Biochemist: The target is a NadR/Ttd14 AAA domain-containing protein from Acytosteliaceae, possibly one domain of a longer chain. The binder is a nanobody of 116 residues, a single antibody domain that reaches its target mainly through three loops, CDR1, CDR2 and CDR3. Both chains are numbered sequentially from their first residue.

Target sequence: MINNKKETILKICFIGGESVFKTTVSKRLATHFNTSYVEEYARIYFKDRDFNLNPFVNNDFINVCKGQLELEQQLMVDNHTQNLLMCDTCPLATLVWSDTLIGSHDPLVEQYIDYSYYHLYLLLDCNGVKWVDDGELRLIEDSNERIDFQARLEQQLKKRSIPYHIVKGDLEQREKTSINIINELISKTRLNNQ

Starting nanobody: EVQLVESGGGQVETGGSLRLSCQASGSTFSILIYAWFRQRPGKEREFVATILRSSSVETYGSSVKGRFTISRDNAKSTVYLQMNSLKPEDTAVYYCYAELRLSSSWGQGTQVTVSS

Structure prediction before any mutation:
């Protein structure tokens, strides 16, 4: 009991566009696995931002990447964090937001992607999920743009040869599917550590 | 695997400076991120700084930003933490950390004590 092996926290990355249950699923999975989730830093960074007066610039996306990594690092050592960390987004998604919103990204964002490692990527599918205009800040205005945004995420994952799983269905199905995939990862990691 | 050994801790007066070092050995080319964490008395371990092994990307915890600087020397497999303008609340055990693709390593820690 005294000589436990050090285990890497397995970082689970939830990616996807708007209105795909990404935040809800990541929080519920953190509860299911009795661990922590990493909040999307962009919501903190852009809180109360008037985009008409202060439009997006390259430095915003660099700062979002920095803040996201800082949150991840702090939560890795939180005493509630056990074996897994549920990450609501990642720098790869920030790159796609930069390209979508301002047409380009700073090369430094690529460096954050290159050195941000996640053991599993779960892409929450926008197909079949209703787009709603609920009066809150939404950066993509229609369902066709959500499909295009998801395609750009997949292009970036494929360009980098990053394996990922597409998670579909309603909220309950997305939770169940995600739990099953994560359990398979845990099993494979234990076998590979033998 | 990677082993980490910290050095440079000690006692210093408020406003002073210290430089911590962390020597990595083993599969050091597999390291993705070097980091420093600390554990203050009676507190949980907290993030201090990160640096990527192969780039100039650095991040800092809010309580140390502007006062601490992380750096590395890849030829020596060494990471540093320059701590300036030290405060009593910086008193902690400082841990070096390395993250690899499938594993991570912690140092045993080095004590820093900042007297008022």
């Amino acid at each position: 009991m005294i000589n436990n092996k050090k285990e890497t926290i397995l970082k689970i990355c939830f990616i996807g566009g708007e209105s795909v249950f990404k935040t809800t699923v990541s929080k519920r999975l953190a509860t299911h696995f009795n661990t922590s989730y990493v909040e999307e830093y962009a919501r903190i960074y852009f809180k109360d931002r008037d985009f008409n007066l202060n439009p997006f610039v390259n430095n915003d996306f660099i700062n979002v990447c920095k803040g996201q990594l800082e949150l991840e690092q702090q939560l890795m050592v939180d005493n509630h964090t056990q074996n897994l960390l549920m990450c609501d987004t990642c720098p790869l998604a920030t790159l796609v937001w930069s390209d979508t919103l301002i047409g380009s990204h700073d090369p430094l964002v690529e460096q954050y992607i290159d050195y941000s490692y996640y053991h599993l990527y779960l892409l929450l599918d926008c197909n079949g999920v209703k787009w709603v205009d609920d009066g809150e800040l939404r950066l993509i205005e229609d369902s066709n743009e959500r499909i295009d945004f998801q395609a750009r995420l997949e292009q970036q994952l494929k360009k980098r040869s990053i394996p990922y799983h597409i998670v579909k269905g309603d909220l309950e199905q997305r939770e169940k599917t995600s739990i099953n995939i994560i359990n398979e990862l845990i099993s494979k990691t234990r076998l590979n550590n033998q | 695997e990677v082993q980490l050994v910290e050095s440079g801790g000690g006692q210093v007066e408020t406003g002073g400076s210290l430089r911590l070092s962390c020597q990595a050995s083993g599969s050091t080319f597999s390291i993705l991120i070097y980091a420093w964490f600390r554990q203050r008395p009676g507190k949980e371990r907290e993030f201090v700084a990160t640096i990527l092994r192969s780039s100039s990307v650095e991040t800092y915890g809010s309580s140390v930003k502007g006062r601490f600087t992380i750096s590395r020397d890849n030829a020596k497999s060494t990471v540093y933490l320059q701590m300036n303008s030290l405060k009593p609340e910086d008193t902690a055990v400082y841990y070096c950390y390395a993250e690899l693709r499938l594993s991570s390593s912690w140092g045993q820690g080095t004590q820093v004590t900042v007297s008022s």

Biochemist: Where does the nanobody sit?

Structural biologist: On a surface built from several pieces of the target: the loop around Lys5 to Thr8, the strand residues Leu10 and Lys11, the helix from Lys66 to Val77, and the stretch from Gln111 to His119. CDR3 lies along the first loop and strand, CDR2 faces the helix and Gln111, and CDR1 points toward Tyr117. The structures and the binding outcomes alike are computed estimates, the latter drawn from predicted interfaces; nothing here has been measured.

Biochemist: Start in CDR3 with Tyr97Asn. What does the tyrosine do?

Structural biologist: The binder's Tyr97 lays its ring against the target's Met76. With asparagine there, the design is expected to be a weaker binder, and its placement on the target is no longer predicted with confidence. Asparagine is smaller, polar and without a ring, so it probably makes a poorer partner for the greasy methionine. The starting design remains the best so far.

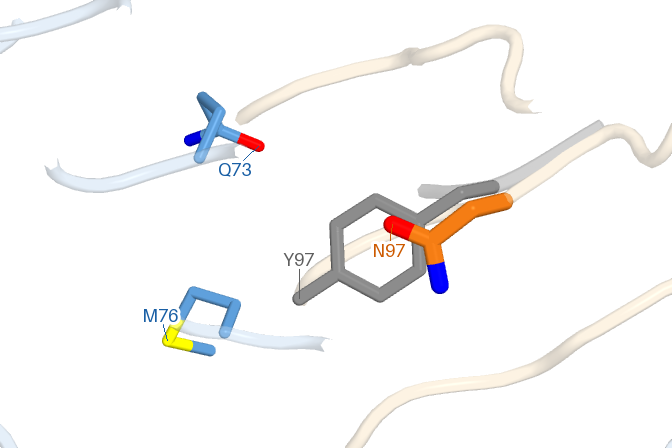
Close-up of Tyr97Asn, with the old side chain in gray, the new one in orange and the target's Gln73 and Met76 in blue. Each close-up shows one of several predicted models, with close polar atoms joined by dashes; the text counts only contacts that most of the models share.

Biochemist: The next step makes two changes, Val57Trp in CDR2 and Arg101Met in CDR3.

Structural biologist: Val57 nestles against the target's Gln111 and Tyr112. Arg101 rests on Tyr117 and bonds through its backbone to His119. The pair brings a large predicted loss, with no dependable pose. Tryptophan may be too big for valine's place, and methionine lacks arginine's charge, but the step can't say which change matters more. Neither is kept.

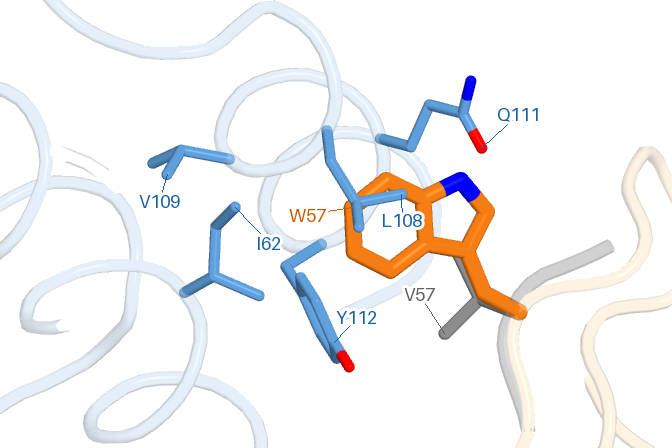
Close-up of Val57Trp laid onto the earlier design's pose, with the target's Ile62, Leu108, Val109, Gln111 and Tyr112.

Biochemist: Arg101 changes again, this time as Arg101Phe, together with Ser103Lys.

Structural biologist: In the starting design, Arg101 has the contacts just described, and Ser103 hydrogen-bonds through its backbone to the target's Thr8. With both changes, predicted binding is far weaker and the model can't settle on a pose. Phenylalanine gives up the positive charge, and lysine puts a long charged chain where a small one was. Either could be at fault, so the starting design stands.

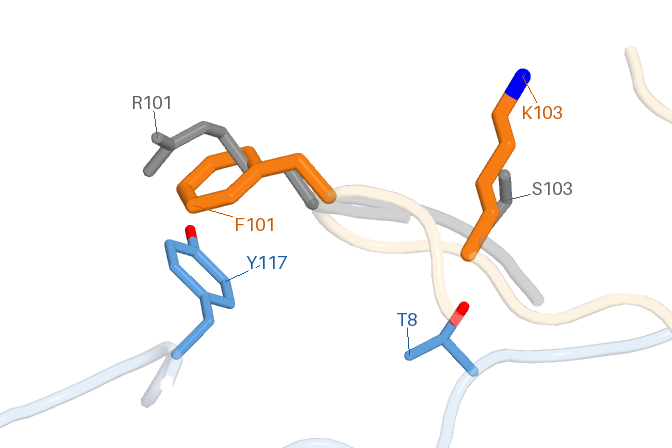
Close-up of Arg101Phe and Ser103Lys laid onto the earlier design's pose, with the target's Thr8 and Tyr117.

Biochemist: Ser105Asp is a single change further along CDR3. Does the serine touch anything?

Structural biologist: Nothing steadily, and neither does the aspartate. The computed binding is about level with the starting design, which stays the reference. Some contacts elsewhere do fade: Phe37 on Gln73, Ser55 with Gln111 and Thr59 on Lys66. Why their loss costs so little isn't clear from the contacts, though a side chain that doesn't engage the target can be expected to have a small direct effect.

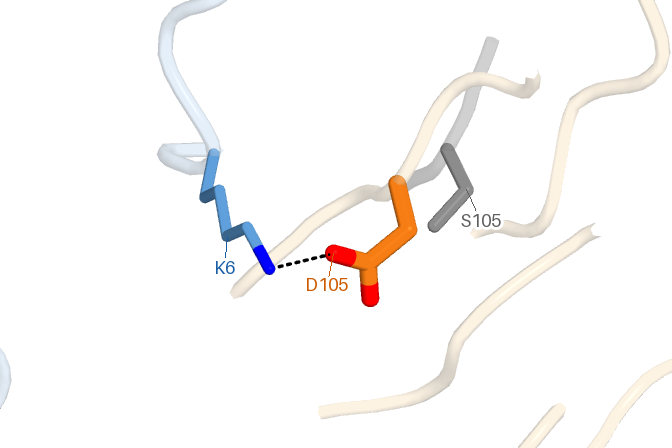
Close-up of Ser105Asp, with the target's Lys6.

Biochemist: Glu99Ile, also in CDR3, swaps a charged residue for a greasy one.

Structural biologist: Glu99 forms a salt bridge with the target's Lys11. The isoleucine version strongly underperforms in silico, and no trustworthy pose emerges. The likely reason is charge: isoleucine can't pair with a lysine, which is left without its partner. The change is dropped.

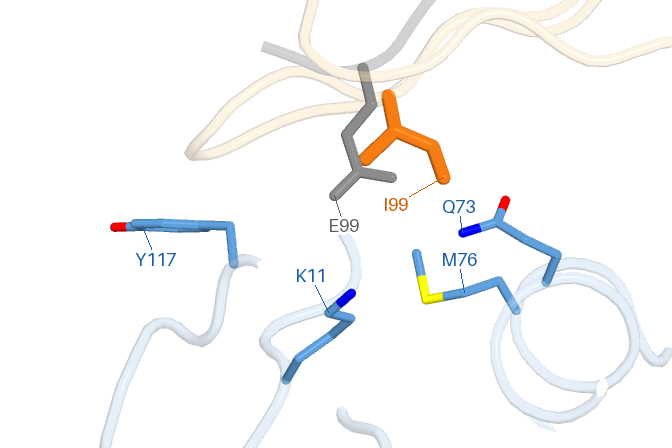
Close-up of Glu99Ile, with the target's Lys11, Gln73, Met76 and Tyr117.

Biochemist: Ser103 returns, alone, as Ser103Gly. Its bond to Thr8 runs through the backbone, which glycine also has.

Structural biologist: Even so, the change is predicted to diminish binding severely, and the pose becomes uncertain. The contacts don't explain this, since the serine side chain has no listed role of its own. The starting design is still the one to beat.

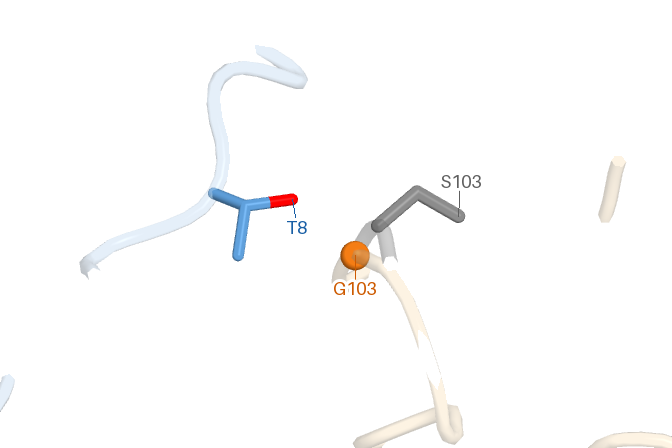
Close-up of Ser103Gly, with the target's Thr8.

Biochemist: In CDR2, Thr59Gln replaces a short side chain with a longer one.

Structural biologist: Thr59 sits against the target's Lys66 and Glu70. Glutamine there gives a large predicted loss and no convincing placement. It is polar, as threonine is, so its extra length is the more likely problem. It isn't carried forward.

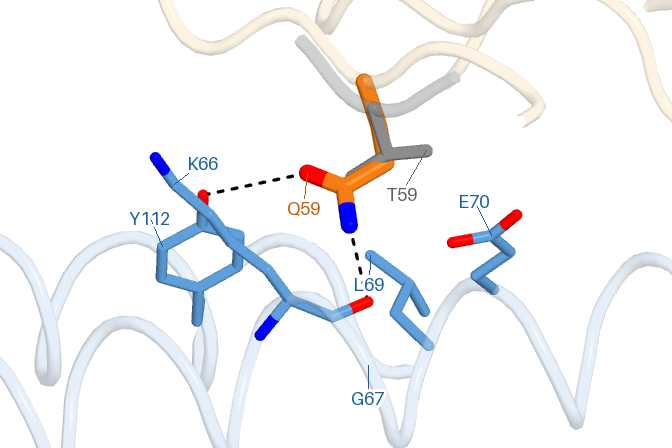
Close-up of Thr59Gln, with the target's Lys66, Gly67, Leu69, Glu70 and Tyr112.

Biochemist: Ser55Thr, nearby, is gentler: the hydroxyl stays and a methyl group is added.

Structural biologist: Ser55 hydrogen-bonds to the target's Gln111. Small as the change is, the threonine version is expected to be a much weaker binder, again without a reliable pose. As the hydroxyl is still present, the added bulk is the natural suspect. The starting design remains in place.

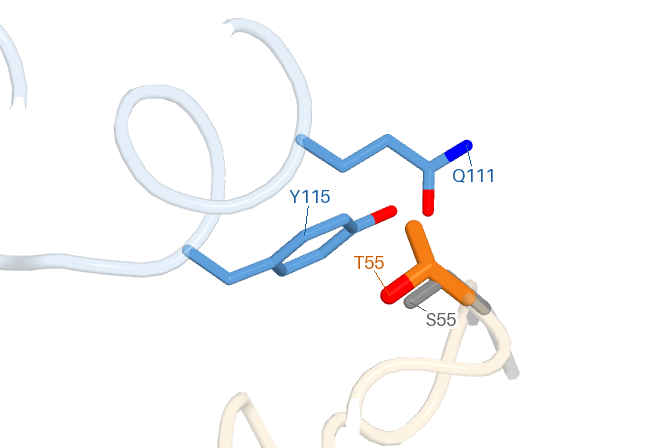
Close-up of Ser55Thr laid onto the earlier design's pose, with the target's Gln111 and Tyr115.

Biochemist: CDR1 now, with Leu32Met. Both side chains are greasy and similar in size.

Structural biologist: Leu32 leans on the target's Tyr117. With methionine, the predicted gain is large, and Leu32Met joins the best design so far. The contacts don't account for it. The nanobody shifts on the target, Met32 has no steady contact, and the neighbouring Ile33 takes over Tyr117. Meanwhile Phe37 leaves Gln73, Leu52 leaves Tyr115 and Ser55 loses its bond to Gln111. The benefit may lie in the new placement as a whole.

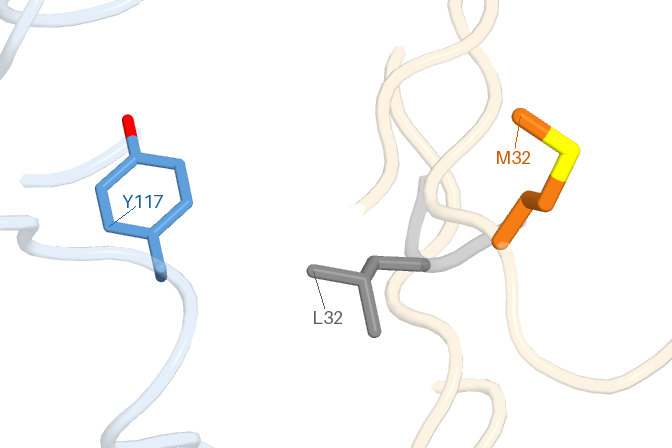
Close-up of Leu32Met, with the target's Tyr117.

Biochemist: On that design, the next step pairs Thr50Ile with Ser54Asp, both in CDR2.

Structural biologist: Thr50 packs against the target's Gln73 and hydrogen-bonds to it, while Ser54 lies loosely near Gln111 and Asp114. The double change leads to far weaker predicted binding, and the pose is lost. Isoleucine can't make a side-chain hydrogen bond, and a new aspartate near Asp114 would set two negative charges close together. Both are plausible causes, and they can't be separated. The design with Met32 stays.

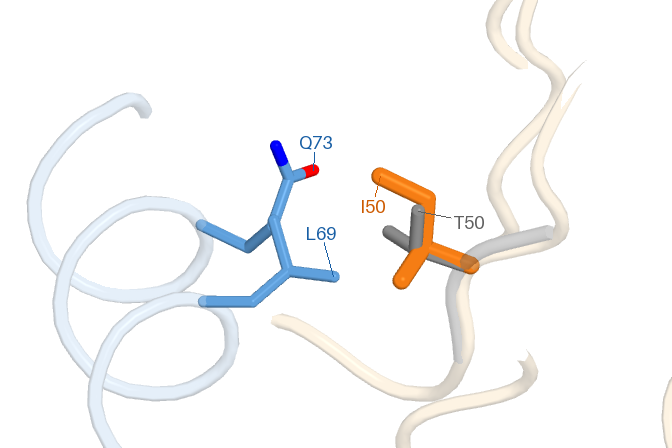
Close-up of Thr50Ile laid onto the earlier design's pose, with the target's Leu69 and Gln73.

Biochemist: Leu102Trp puts a large aromatic residue in CDR3.

Structural biologist: Leu102 holds Thr8 of the target through its backbone. The tryptophan version underperforms in silico, though not drastically. It keeps that bond and adds packing on Leu10, His119 and Leu185. Leu52 also regains Tyr115, Arg101 regains Tyr117, and Ser103 bonds to Thr8, while Ile33 lets go of Tyr117. More contact, then, without a better prediction. Perhaps the bulky ring fits only by moving the nanobody, which does shift. The change is set aside.

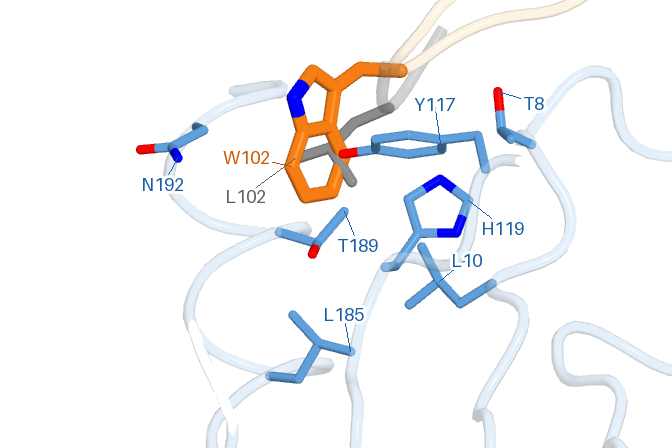
Close-up of Leu102Trp, with the target's Thr8, Leu10, Tyr117, His119, Leu185, Thr189 and Asn192.

Biochemist: Phe29Ser, in CDR1, removes an aromatic ring.

Structural biologist: Phe29 has no steady contact with the target, nor does Ser29. The change is nonetheless predicted to boost binding, and it is carried forward beside Met32. The new contacts lie elsewhere: Phe37 returns to Gln73, and the backbones of Leu102 and Ser104 pair with those of Thr8 and Lys6. The effect looks indirect, and the contacts don't reveal how a smaller, polar residue at 29 brings it about.

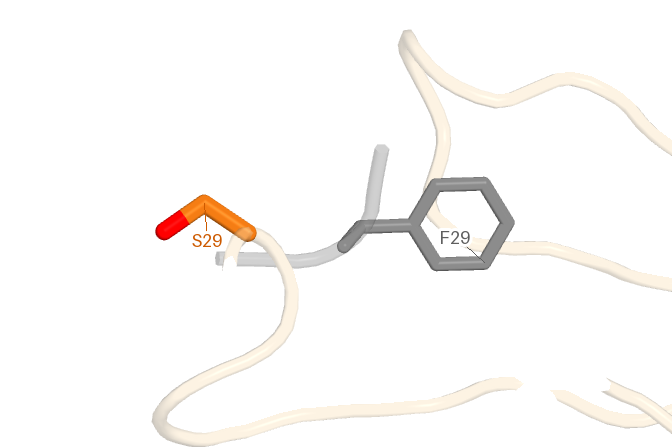
Close-up of Phe29Ser, where no target residue is close enough to be drawn.

Biochemist: Two changes come together next: Met32Ile in CDR1 and Glu58Thr in CDR2.

Structural biologist: Met32 now packs on the target's Ser116, and Glu58 hovers near Lys66 and Tyr112 without a firm contact. Together the changes give a predicted gain, so both are kept. Ile32 reaches Tyr117 as well as Ser116, and Thr58 bonds through its backbone to Tyr112. Glu44 also moves away from the like-charged Asp78, though Arg45 loses Val77. The wider greasy contact at 32 may help, but the credit is shared.

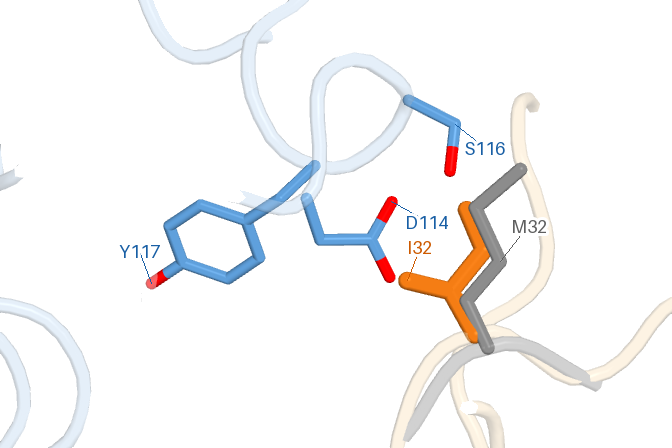
Close-up of Met32Ile, with the target's Asp114, Ser116 and Tyr117.

Biochemist: Thr59 is changed again, now to a greasy residue: Thr59Met.

Structural biologist: In the best design so far, the Thr59 side chain hydrogen-bonds to the backbone of Lys66 and packs on Leu69 and Glu70. Methionine brings a large predicted loss. It keeps the packing but can't make the hydrogen bond. Bonds from Ser55 to Gln111, Thr58 to Tyr112 and Ser62 to Glu70 vanish too, and Glu44 is back near Asp78. Methionine, like glutamine before it, is longer than threonine, so size may count along with the lost bond. Threonine stays.

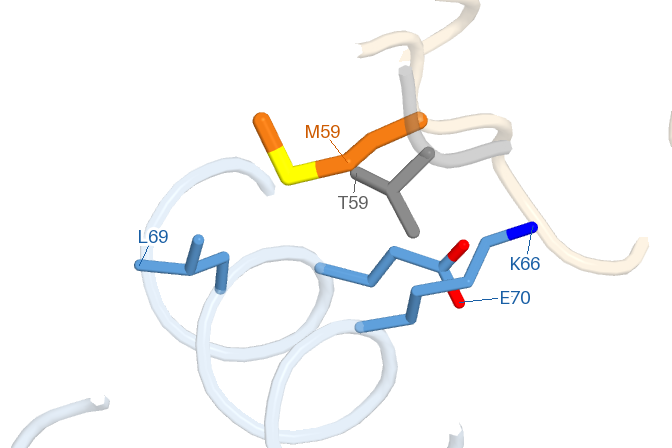
Close-up of Thr59Met, with the target's Lys66, Leu69 and Glu70.

Biochemist: Leu102Trp reappears, this time with Ser104Gly.

Structural biologist: Leu102 pairs its backbone with that of Thr8 and packs on Thr189, while Ser104 pairs backbone to backbone with Lys6. The double change is expected to be a far weaker binder. Trp102 again covers Leu10, His119 and Leu185, but both backbone pairings go, as do the bonds made by Ser55, Thr58 and Thr59. Greasy contact doesn't seem to make up for them. Which change does the harm is open, and neither is kept.

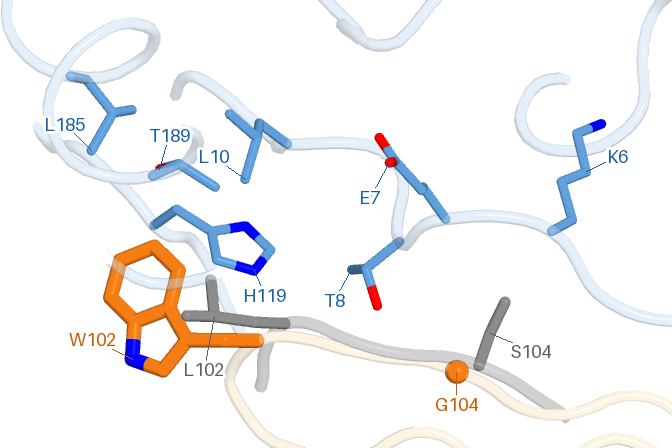
Close-up of Leu102Trp and Ser104Gly, with the target's Lys6, Glu7, Thr8, Leu10, His119, Leu185 and Thr189.

Biochemist: Then take Ser104Gly by itself.

Structural biologist: Alone, it still yields much weaker predicted binding, so this change is enough for a large loss without the tryptophan. Gly104 bonds through its backbone to Thr8 instead of Lys6, and the bonds from Ser55, Thr58 and Thr59 disappear again. The losses fit the outcome, but why removing so small a side chain spreads this far isn't evident. Ser104 is retained.

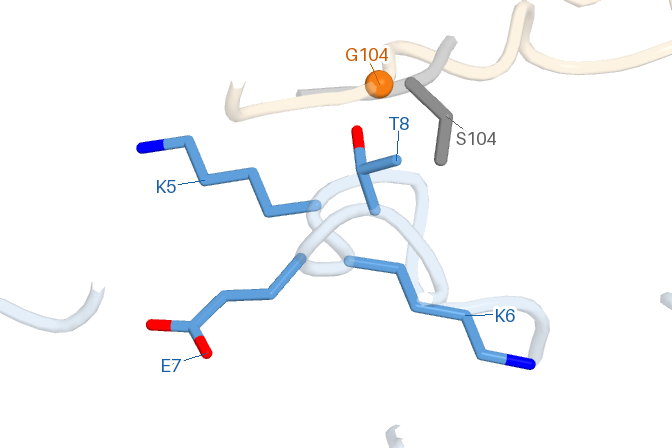
Close-up of Ser104Gly, with the target's Lys5, Lys6, Glu7 and Thr8.

Biochemist: And Ser104Glu, which places a negative charge near Lys5 and Lys6?

Structural biologist: That too is predicted to diminish binding greatly. Glu104 forms no salt bridge; it ends up loosely near Met76, and the backbone pairing with Lys6 is gone. Phe37 leaves Met76, and Thr58 and Ser62 lose their backbone bonds. A larger, charged side chain probably doesn't suit this tight spot. The change is rejected.

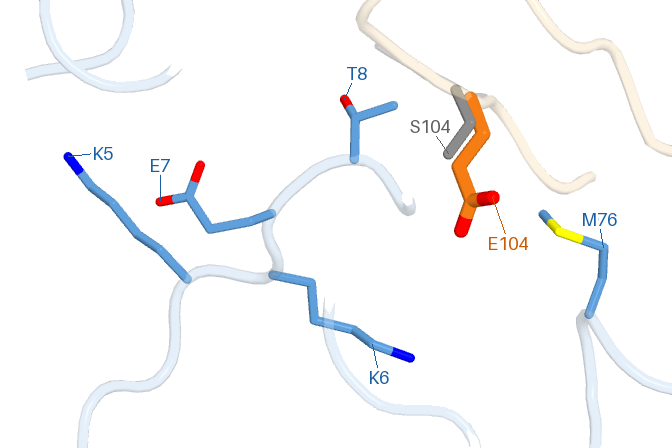
Close-up of Ser104Glu, with the target's Lys5, Lys6, Glu7, Thr8 and Met76.

Biochemist: Which design comes out on top?

Structural biologist: The one carrying Phe29Ser, Leu32Ile (reached by way of methionine) and Glu58Thr. Its predicted binding is far stronger than that of the starting design.

Final nanobody: EVQLVESGGGQVETGGSLRLSCQASGSTSSIIIYAWFRQRPGKEREFVATILRSSSVTTYGSSVKGRFTISRDNAKSTVYLQMNSLKPEDTAVYYCYAELRLSSSWGQGTQVTVSS

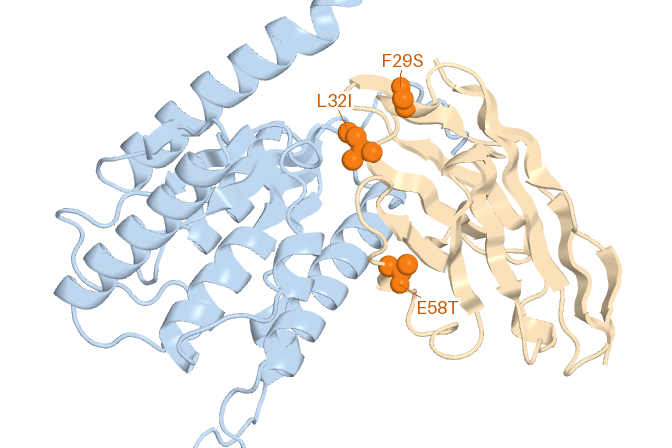
The whole final complex, with the target in pale blue, the nanobody in pale orange and the side chains that differ from the start as orange spheres.

Biochemist: What does this target want from a binder?

Structural biologist: The predictions favor a CDR3 that runs along the Lys5 to Thr8 loop, held largely by backbone hydrogen bonds. Serine is best kept at 103 and 104: glycine is costly at either, and so is glutamate at 104. Leucine at 102 is preferred to tryptophan, whose added contacts bring no predicted benefit. Position 99 calls for a negative charge to meet Lys11, and position 97 for an aromatic ring against Met76. Arginine looks right at 101, though both of its replacements arrive with a second change, so that evidence is weaker.

CDR2 wants small side chains that fit closely against the helix and Gln111. Serine at 55 and threonine at 59 are favored, and even modest added size is predicted to hurt. Threonine at 50, serine at 54 and valine at 57 are sensible to keep, but they are tested only in pairs. Threonine at 58 comes with a gain it shares with isoleucine at 32.

In CDR1, position 32 suits a greasy, unbranched or branched side chain near Ser116 and Tyr117, and small differences in shape there can move the whole nanobody. Position 29 touches nothing, yet serine is favored over phenylalanine, so residues outside the contact surface deserve attention too. What to avoid is extra bulk in the close-fitting CDR2 positions, loss of the charge facing Lys11, and trading the backbone bonds of CDR3 for more greasy surface.